# Nanobody mutations at the interface with a Sphingomonas PqqD family protein

Target, a PqqD family protein from an unclassified Sphingomonas, possibly a single domain: METRQVIFRKNIGQFLETEIDGEAVLMKVETGRFNALKETGMAIWQAIDGHRDPAAIAASLAERYDIAPDICAADIDAFLRELEQAGFVVAA

Starting nanobody (VHH, 122 residues): QVQLQESGGGLVQAGGSLRLSCAASGTISSLDTMGWYRQAPGKEREFVATISGFGKPKYADSVKGRFTISRDNAKNTVYLQMNSLKPEDTAVYYCAVGPQLSWGDPGDYTYWGQGTQVTVSS

The two are predicted to dock like this:
Amino acid sequence: METRQVIFRKNIGQFLETEIDGEAVLMKVETGRFNALKETGMAIWQAIDGHRDPAAIAASLAERYDIAPDICAADIDAFLRELEQAGFVVAA
Amino acid sequence: QVQLQESGGGLVQAGGSLRLSCAASGTISSLDTMGWYRQAPGKEREFVATISGFGKPKYADSVKGRFTISRDNAKNTVYLQMNSLKPEDTAVYYCAVGPQLSWGDPGDYTYWGQGTQVTVSS
């Protein structure tokens, strides 16, 4: 599973982050365009520390939530690559 | 491309129950938020319930204790169990799916169903 070997870090300095109505809003400094993170995406975003691959993120989230979700590392990796394509994370 | 198909609507007497289903076709992530919104004639679409990719439900105050949202990720389907229905619940109910990362304002959804009519007679 090649996807579990990529560790991402937040692309600090290239976006501004705020919160509106419980959702994170990320704005790219270069373009002023912005994206919102849904509740689950916000939880994944908060678990990105530059040291966790998708499986480690899944494990961290499973510990943190009272509900034991069926967390798929492949889906987390796909989300991280969406964040990378949008410019919010880079390979660490 | 995701297409959403609602079912289970209909006419029911006040106090009755209905179960709505929404099956998603195409590729969706188990992490996506799924939910139900409703719109009565002449009113704006309003939030009813959502369930996060982690399975955490949220409800509008007007439906708490009467409605239950659930999802089956194996079937890409979200359900809304509606009990103790009132005439005020009469509306077209829309299924919605929201990817984790969306453009624009918080709360926006990318995919919407065509809606299913729920009519509660007194």

The site on the target comprises a strand running from R33 to L37, the K38 loop, and helical surfaces around T40, I44, D75 and F79. The nanobody's CDR3 lies along the strand, CDR1 sits between the helices, and CDR2 reaches toward target Y65. Numbering is sequential along each chain and follows no antibody scheme. All structures and outcomes are computed, and none has been confirmed by experiment.

## CDR3 along the strand

Trial 1, Q100T+G104E, underperforms the starting design in silico. Binder Q100 originally hydrogen-bonds to the backbone of target K38 and G41 and rests against T40, G41 and F79, while binder G104 only grazes target F34 and A36. The variant has no reliable placement, so contacts cannot explain the decline.

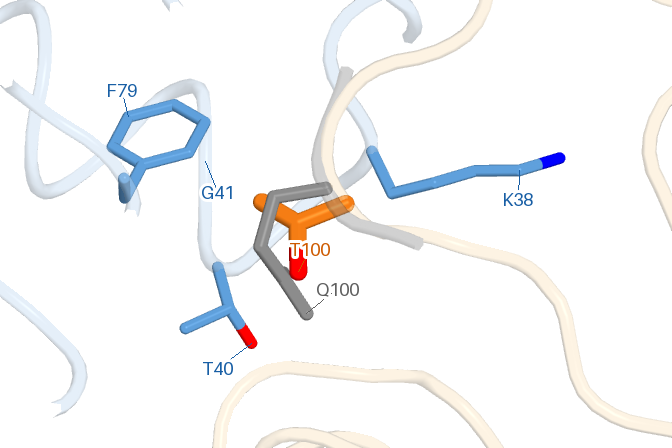
Q100T is shown near target K38, T40, G41 and F79, with the old side chain gray, the new one orange and the target blue. The close-ups each come from a single predicted structure, whose polar contacts are dashed; the text goes by what most predictions agree on, which may be fewer bonds.

Trial 2, W103F+G104E, leaves computed binding about the same. The smaller ring at binder 103 keeps target N35 but gives up R33, and E104 adds a main-chain hydrogen bond with target F34. Elsewhere, binder G53 loses its bond to target T40, and Q100 shifts its packing from target G41 to K38. Gains and losses may cancel, and the start remains the best design so far.

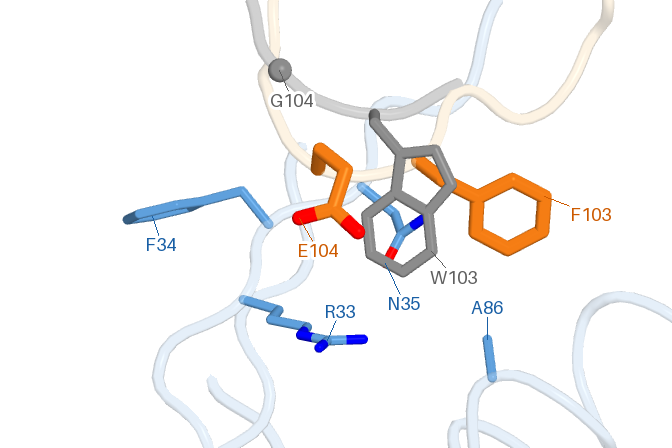
W103F+G104E is shown with target R33, F34, N35 and A86.

In trial 3, S52K+Q100L+S102A+D105Y, predicted binding is much weaker. Leucine cannot make the side-chain hydrogen bond of Q100, although alanine could in principle keep the main-chain bonds from binder S102 to target N35 and A36. The other two mutations enlarge residues that only brush the target, S52 at E39 and T40, and D105 at F34. Without a dependable model of the complex, no single cause can be assigned.

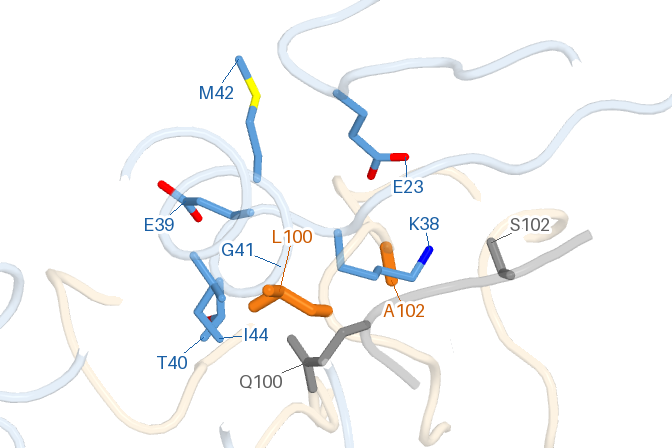
Q100L and S102A are overlaid on the earlier pose, near target K38, T40 and G41.

## The rim and the helical face

With S29D+Y109G in trial 4, computed binding goes down sharply and the pose becomes uncertain. Binder S29 in CDR1 lies beside target D75, where another carboxylate could be repelled. Glycine at 109 removes a ring that rests on target K38 and may also loosen CDR3. The trial does not separate these possibilities.

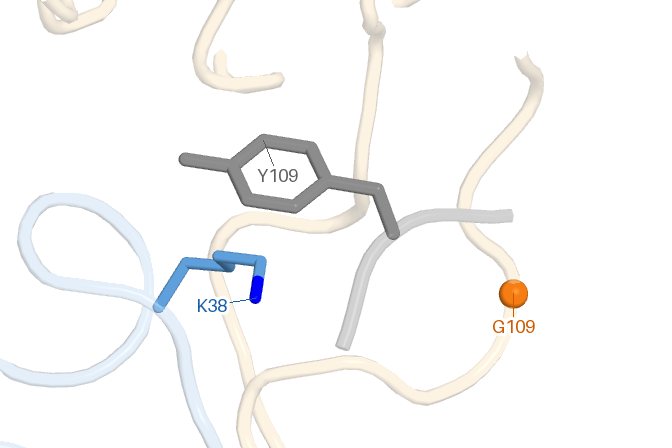
Y109G is overlaid on the earlier pose beside target K38.

Trial 5, F54M+K58H, performs on a par with the start in silico. In CDR2, methionine keeps the contacts of F54 with target T40, A43 and Y65 and exchanges L61 for P69, suggesting that this nonpolar patch does not require a ring. H58 hydrogen-bonds to target E39, which lysine scarcely reached. Binder L31 gains target I71 and F79, while Y109 leaves K38.

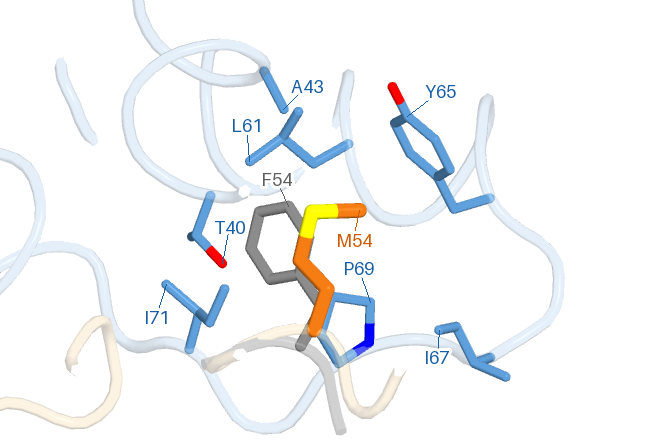
F54M is shown among target T40, A43, L61, Y65 and P69.

Q100L+L101W, trial 6, also leaves predicted binding essentially unchanged. L100 keeps the packing and the main-chain bond to target K38 but loses the bond to G41. W101 retains the contacts of leucine with target N35, L37 and L83, extends to F79, A86 and F88, and both touches and hydrogen-bonds to E82. Binder S102 loses its bond to target N35, so the wider coverage may merely offset lost hydrogen bonds.

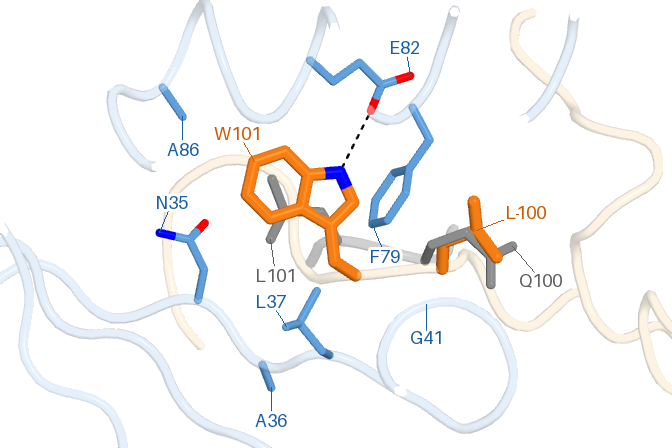
Q100L+L101W is shown with target N35, L37, G41, F79, E82 and A86.

The trial 7 variant, S30Y+G53H, is expected to be a weaker binder. Binder S30 holds target D75 through both its hydroxyl and its backbone, and the backbone of binder G53 bonds to target T40. Large rings could crowd either close approach, though the variant is not placed well enough to confirm this.

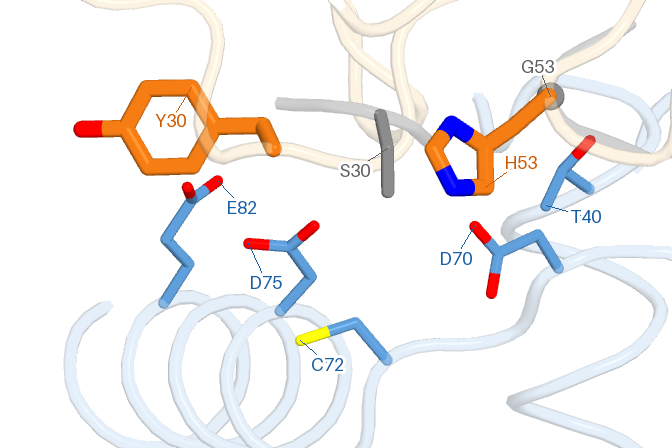
S30Y+G53H is overlaid on the earlier pose near target T40, C72 and D75.

Trial 8, L31I+K56Q, makes little difference to computed binding. Isoleucine stays against target T40 and I44 and trades D75 and I76 for F79, a plausible fit for another branched nonpolar side chain. Binder K56 has no stable contact here, and glutamine only skims target E39 and Y65. Y109 again leaves target K38, and the start is retained.

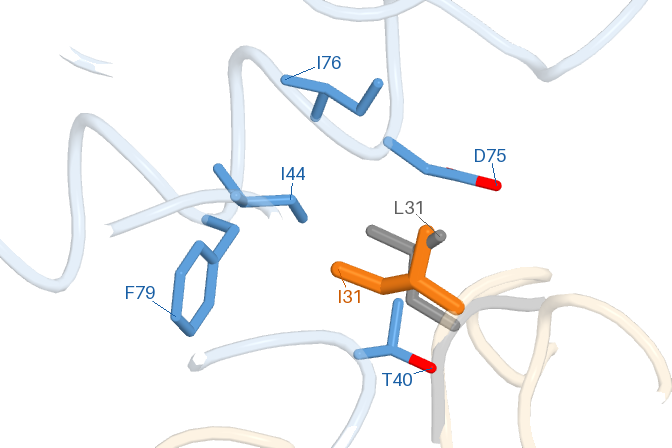
L31I is shown among target T40, I44, D75, I76 and F79.

## The K38–G41 segment and the adjoining helices

Trial 9, T33D+S52N+F54L+Q100T, outperforms the start by a wide margin in silico. L54 keeps target T40, A43 and Y65, replaces L61 with E39 and P69, and adds a backbone hydrogen bond to T40. T100 preserves the bonds of glutamine to target K38 and G41 and its contact with G41 and F79, though not T40. D33 and N52, like their predecessors, make only marginal contact, with target K38 and with E39 and T40 respectively.

Elsewhere, binder L31 gains target I71 and F79, framework N73 bonds to the backbone of target D70, and Y109 leaves K38. The smaller side chains at 54 and 100 may let the nanobody settle closer, but no mutation is isolated, and Q100T was also part of the decline in trial 1. All four are carried forward in the best design so far.

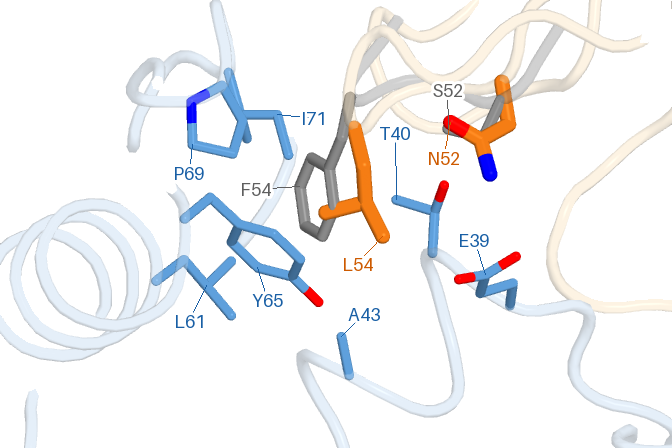
F54L and S52N are shown with target E39, T40, A43, Y65 and P69.

In trial 10, L31R+K56D, predicted binding is far weaker, and no credible pose emerges. Binder L31 sits among target T40, I44, I71, D75 and F79, a largely nonpolar pocket where arginine would probably be costly to bury. Binder K56 now forms a salt bridge with target E39, which aspartate would replace with like charges. Either change could account for the loss.

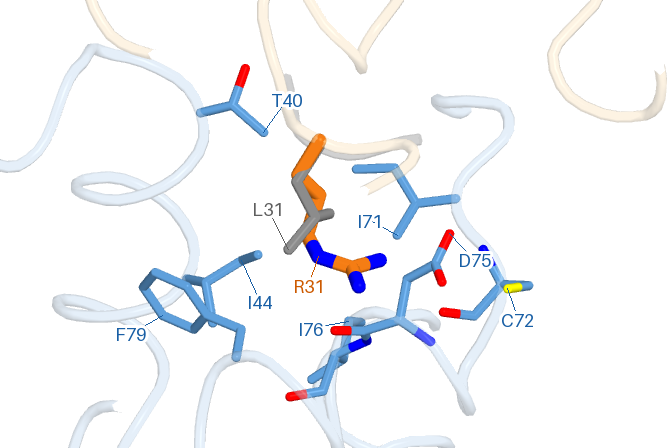
L31R is overlaid on the earlier pose among target T40, I44, I71, D75 and F79.

L31V+W103F, trial 11, is expected to be a stronger binder than the trial 9 design. Valine keeps only target I44 and D75, and F103 exchanges the packing of tryptophan on target R33 for glancing contact with R33, F34 and N35. Binder S30, however, gains a hydrogen bond to the backbone of target C72, perhaps because a smaller neighbor lets CDR1 approach more closely. The pair is kept in the best design so far.

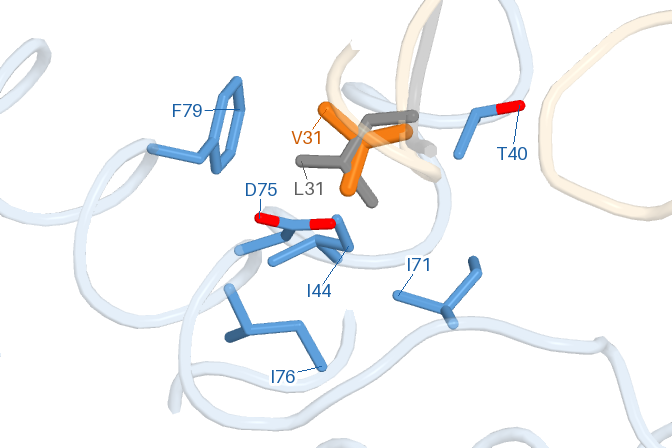
L31V is shown with target T40, I44, I71, D75 and F79.

Computed binding goes down steeply in trial 12, N52K+T100Y+S102T+G104F. Lysine replaces binder N52, which by now hydrogen-bonds to target E39. Tyrosine is much bulkier than T100 in its position against target G41 and F79. Threonine adds a branch where binder S102 pairs with target A36, and phenylalanine adds a ring near target F34. Crowding is plausible, but the complex is too uncertain to locate it.

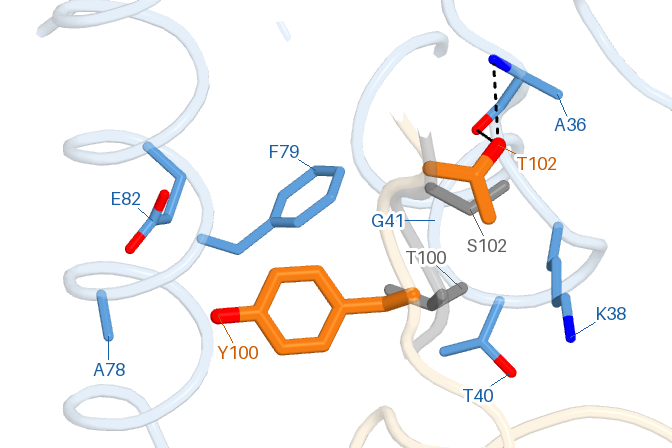
T100Y and S102T are overlaid on the earlier pose near target A36, K38, G41 and F79.

Trial 13, S30V+F103L, underperforms the best design so far by a large margin in silico. V30 touches target I71 and D75 but makes none of serine's hydrogen bonds to C72 and D75. L103, like phenylalanine, hardly engages the strand. Binder V31 shifts from target D75 to T40, and T100 loses target F79. The missing bonds at position 30 are the likelier cause, since a methyl group cannot stand in for the hydroxyl.

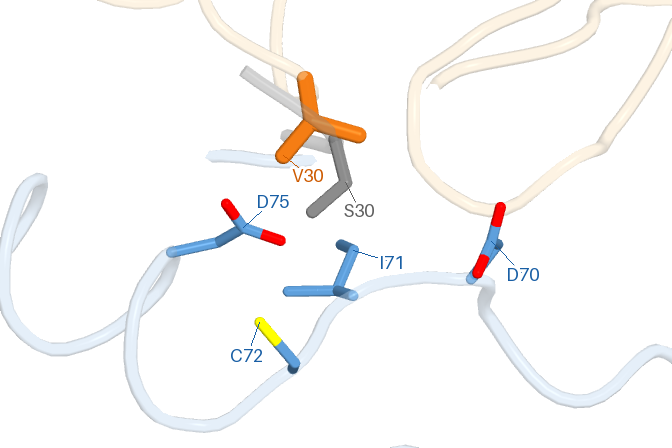
S30V is shown beside target D70, I71, C72 and D75.

For L54N+G98S+S102F+F103Y in trial 14, predicted binding is much weaker and the placement unreliable. Asparagine brings a polar amide to the patch that L54 covers around target A43, Y65 and P69. Phenylalanine at 102 may obstruct pairing with the target strand. G98S and F103Y enlarge residues in slight contact with target K38 and the strand, respectively. The four effects cannot be disentangled.

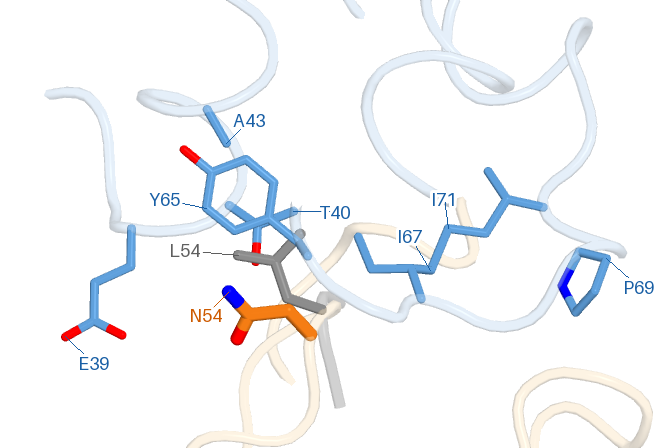
L54N is overlaid on the earlier pose among target E39, T40, A43, Y65 and P69.

## Charged residues around the site

Trial 15, S29K+V31I, underperforms the best design so far in silico. K29 leans on target D75, which serine only grazed, and forms a salt bridge with E82. I31 keeps target I44 and replaces D75 with T40, I71 and F79. These apparently favorable contacts do not explain the decline, and the trial 11 design is retained.

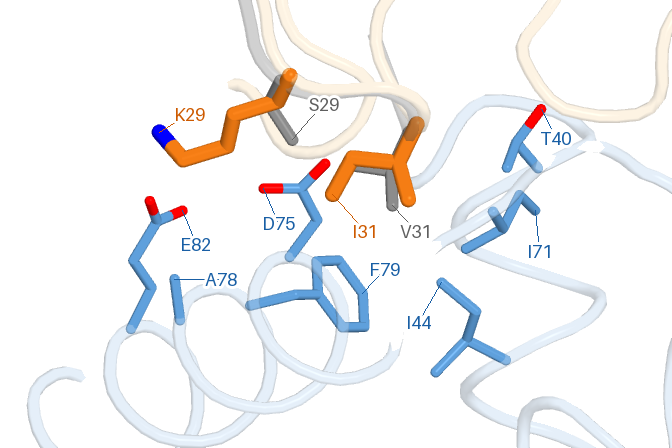
S29K+V31I is shown with target T40, I44, I71, D75, F79 and E82.

With G104E+D108Q in trial 16, computed binding goes up. Where glycine only brushed target F34, E104 rests against it, hydrogen-bonds to its backbone through both main chain and side chain, and forms a salt bridge with target R33. Q108 loses the backbone bond that aspartate made to target K38. The contacts point to E104, although it is not tested alone and brought no net gain in the combinations of trials 1 and 2. Both mutations are kept.

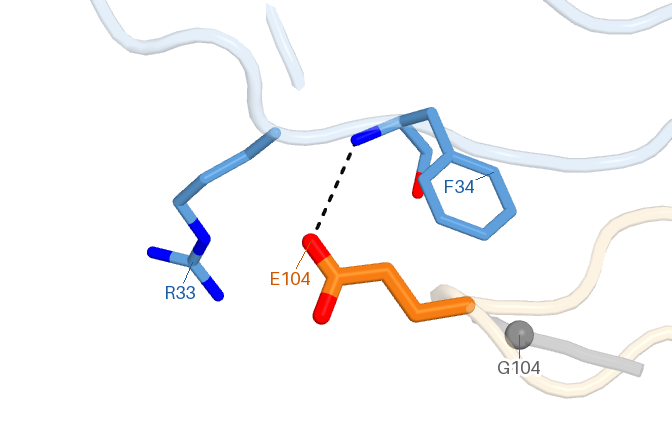
G104E is shown beside target R33 and F34.

## The resulting interface

The trial 16 design is the best overall, with a confidently modelled interface and much stronger predicted binding than the start. It carries L31V+T33D+S52N+F54L+Q100T+W103F+G104E+D108Q.

Final sequence: QVQLQESGGGLVQAGGSLRLSCAASGTISSVDDMGWYRQAPGKEREFVATINGLGKPKYADSVKGRFTISRDNAKNTVYLQMNSLKPEDTAVYYCAVGPTLSFEDPGQYTYWGQGTQVTVSS

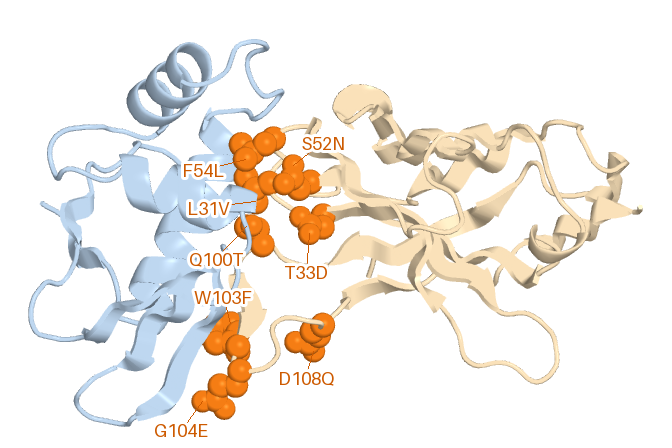
The final complex is shown with the target pale blue, the binder pale orange and the side chains that differ from the start as orange spheres.

The predictions favor a CDR3 that follows the target strand through main-chain hydrogen bonds at binder positions 100, 102 and 104. The best arrangement has threonine at 100 bonding to target G41, a hydrophobic residue at 101 over target L37, F79 and L83, and serine at 102. On the helical face, the predictions favor serine at 30 for target C72 and D75, a small nonpolar residue at 31 against I44, glycine at 53 beside T40, and leucine at 54 over A43, Y65 and P69. Complementary charges line the rim, pairing binder D33 with target K38, K56 with E39, and E104 with R33, while framework N73 hydrogen-bonds to target D70.

Because mutations were always combined, the cautions are inferences. The predictions argue against losing serine at 30, adding bulk at 53 or 102, placing a charge at 31 or a polar group at 54, and setting acids opposite target E39 or D75. Additional contacts alone do not ensure stronger predicted binding, and this target appears to favor compact side chains that leave its hydrogen bonds with the binder intact.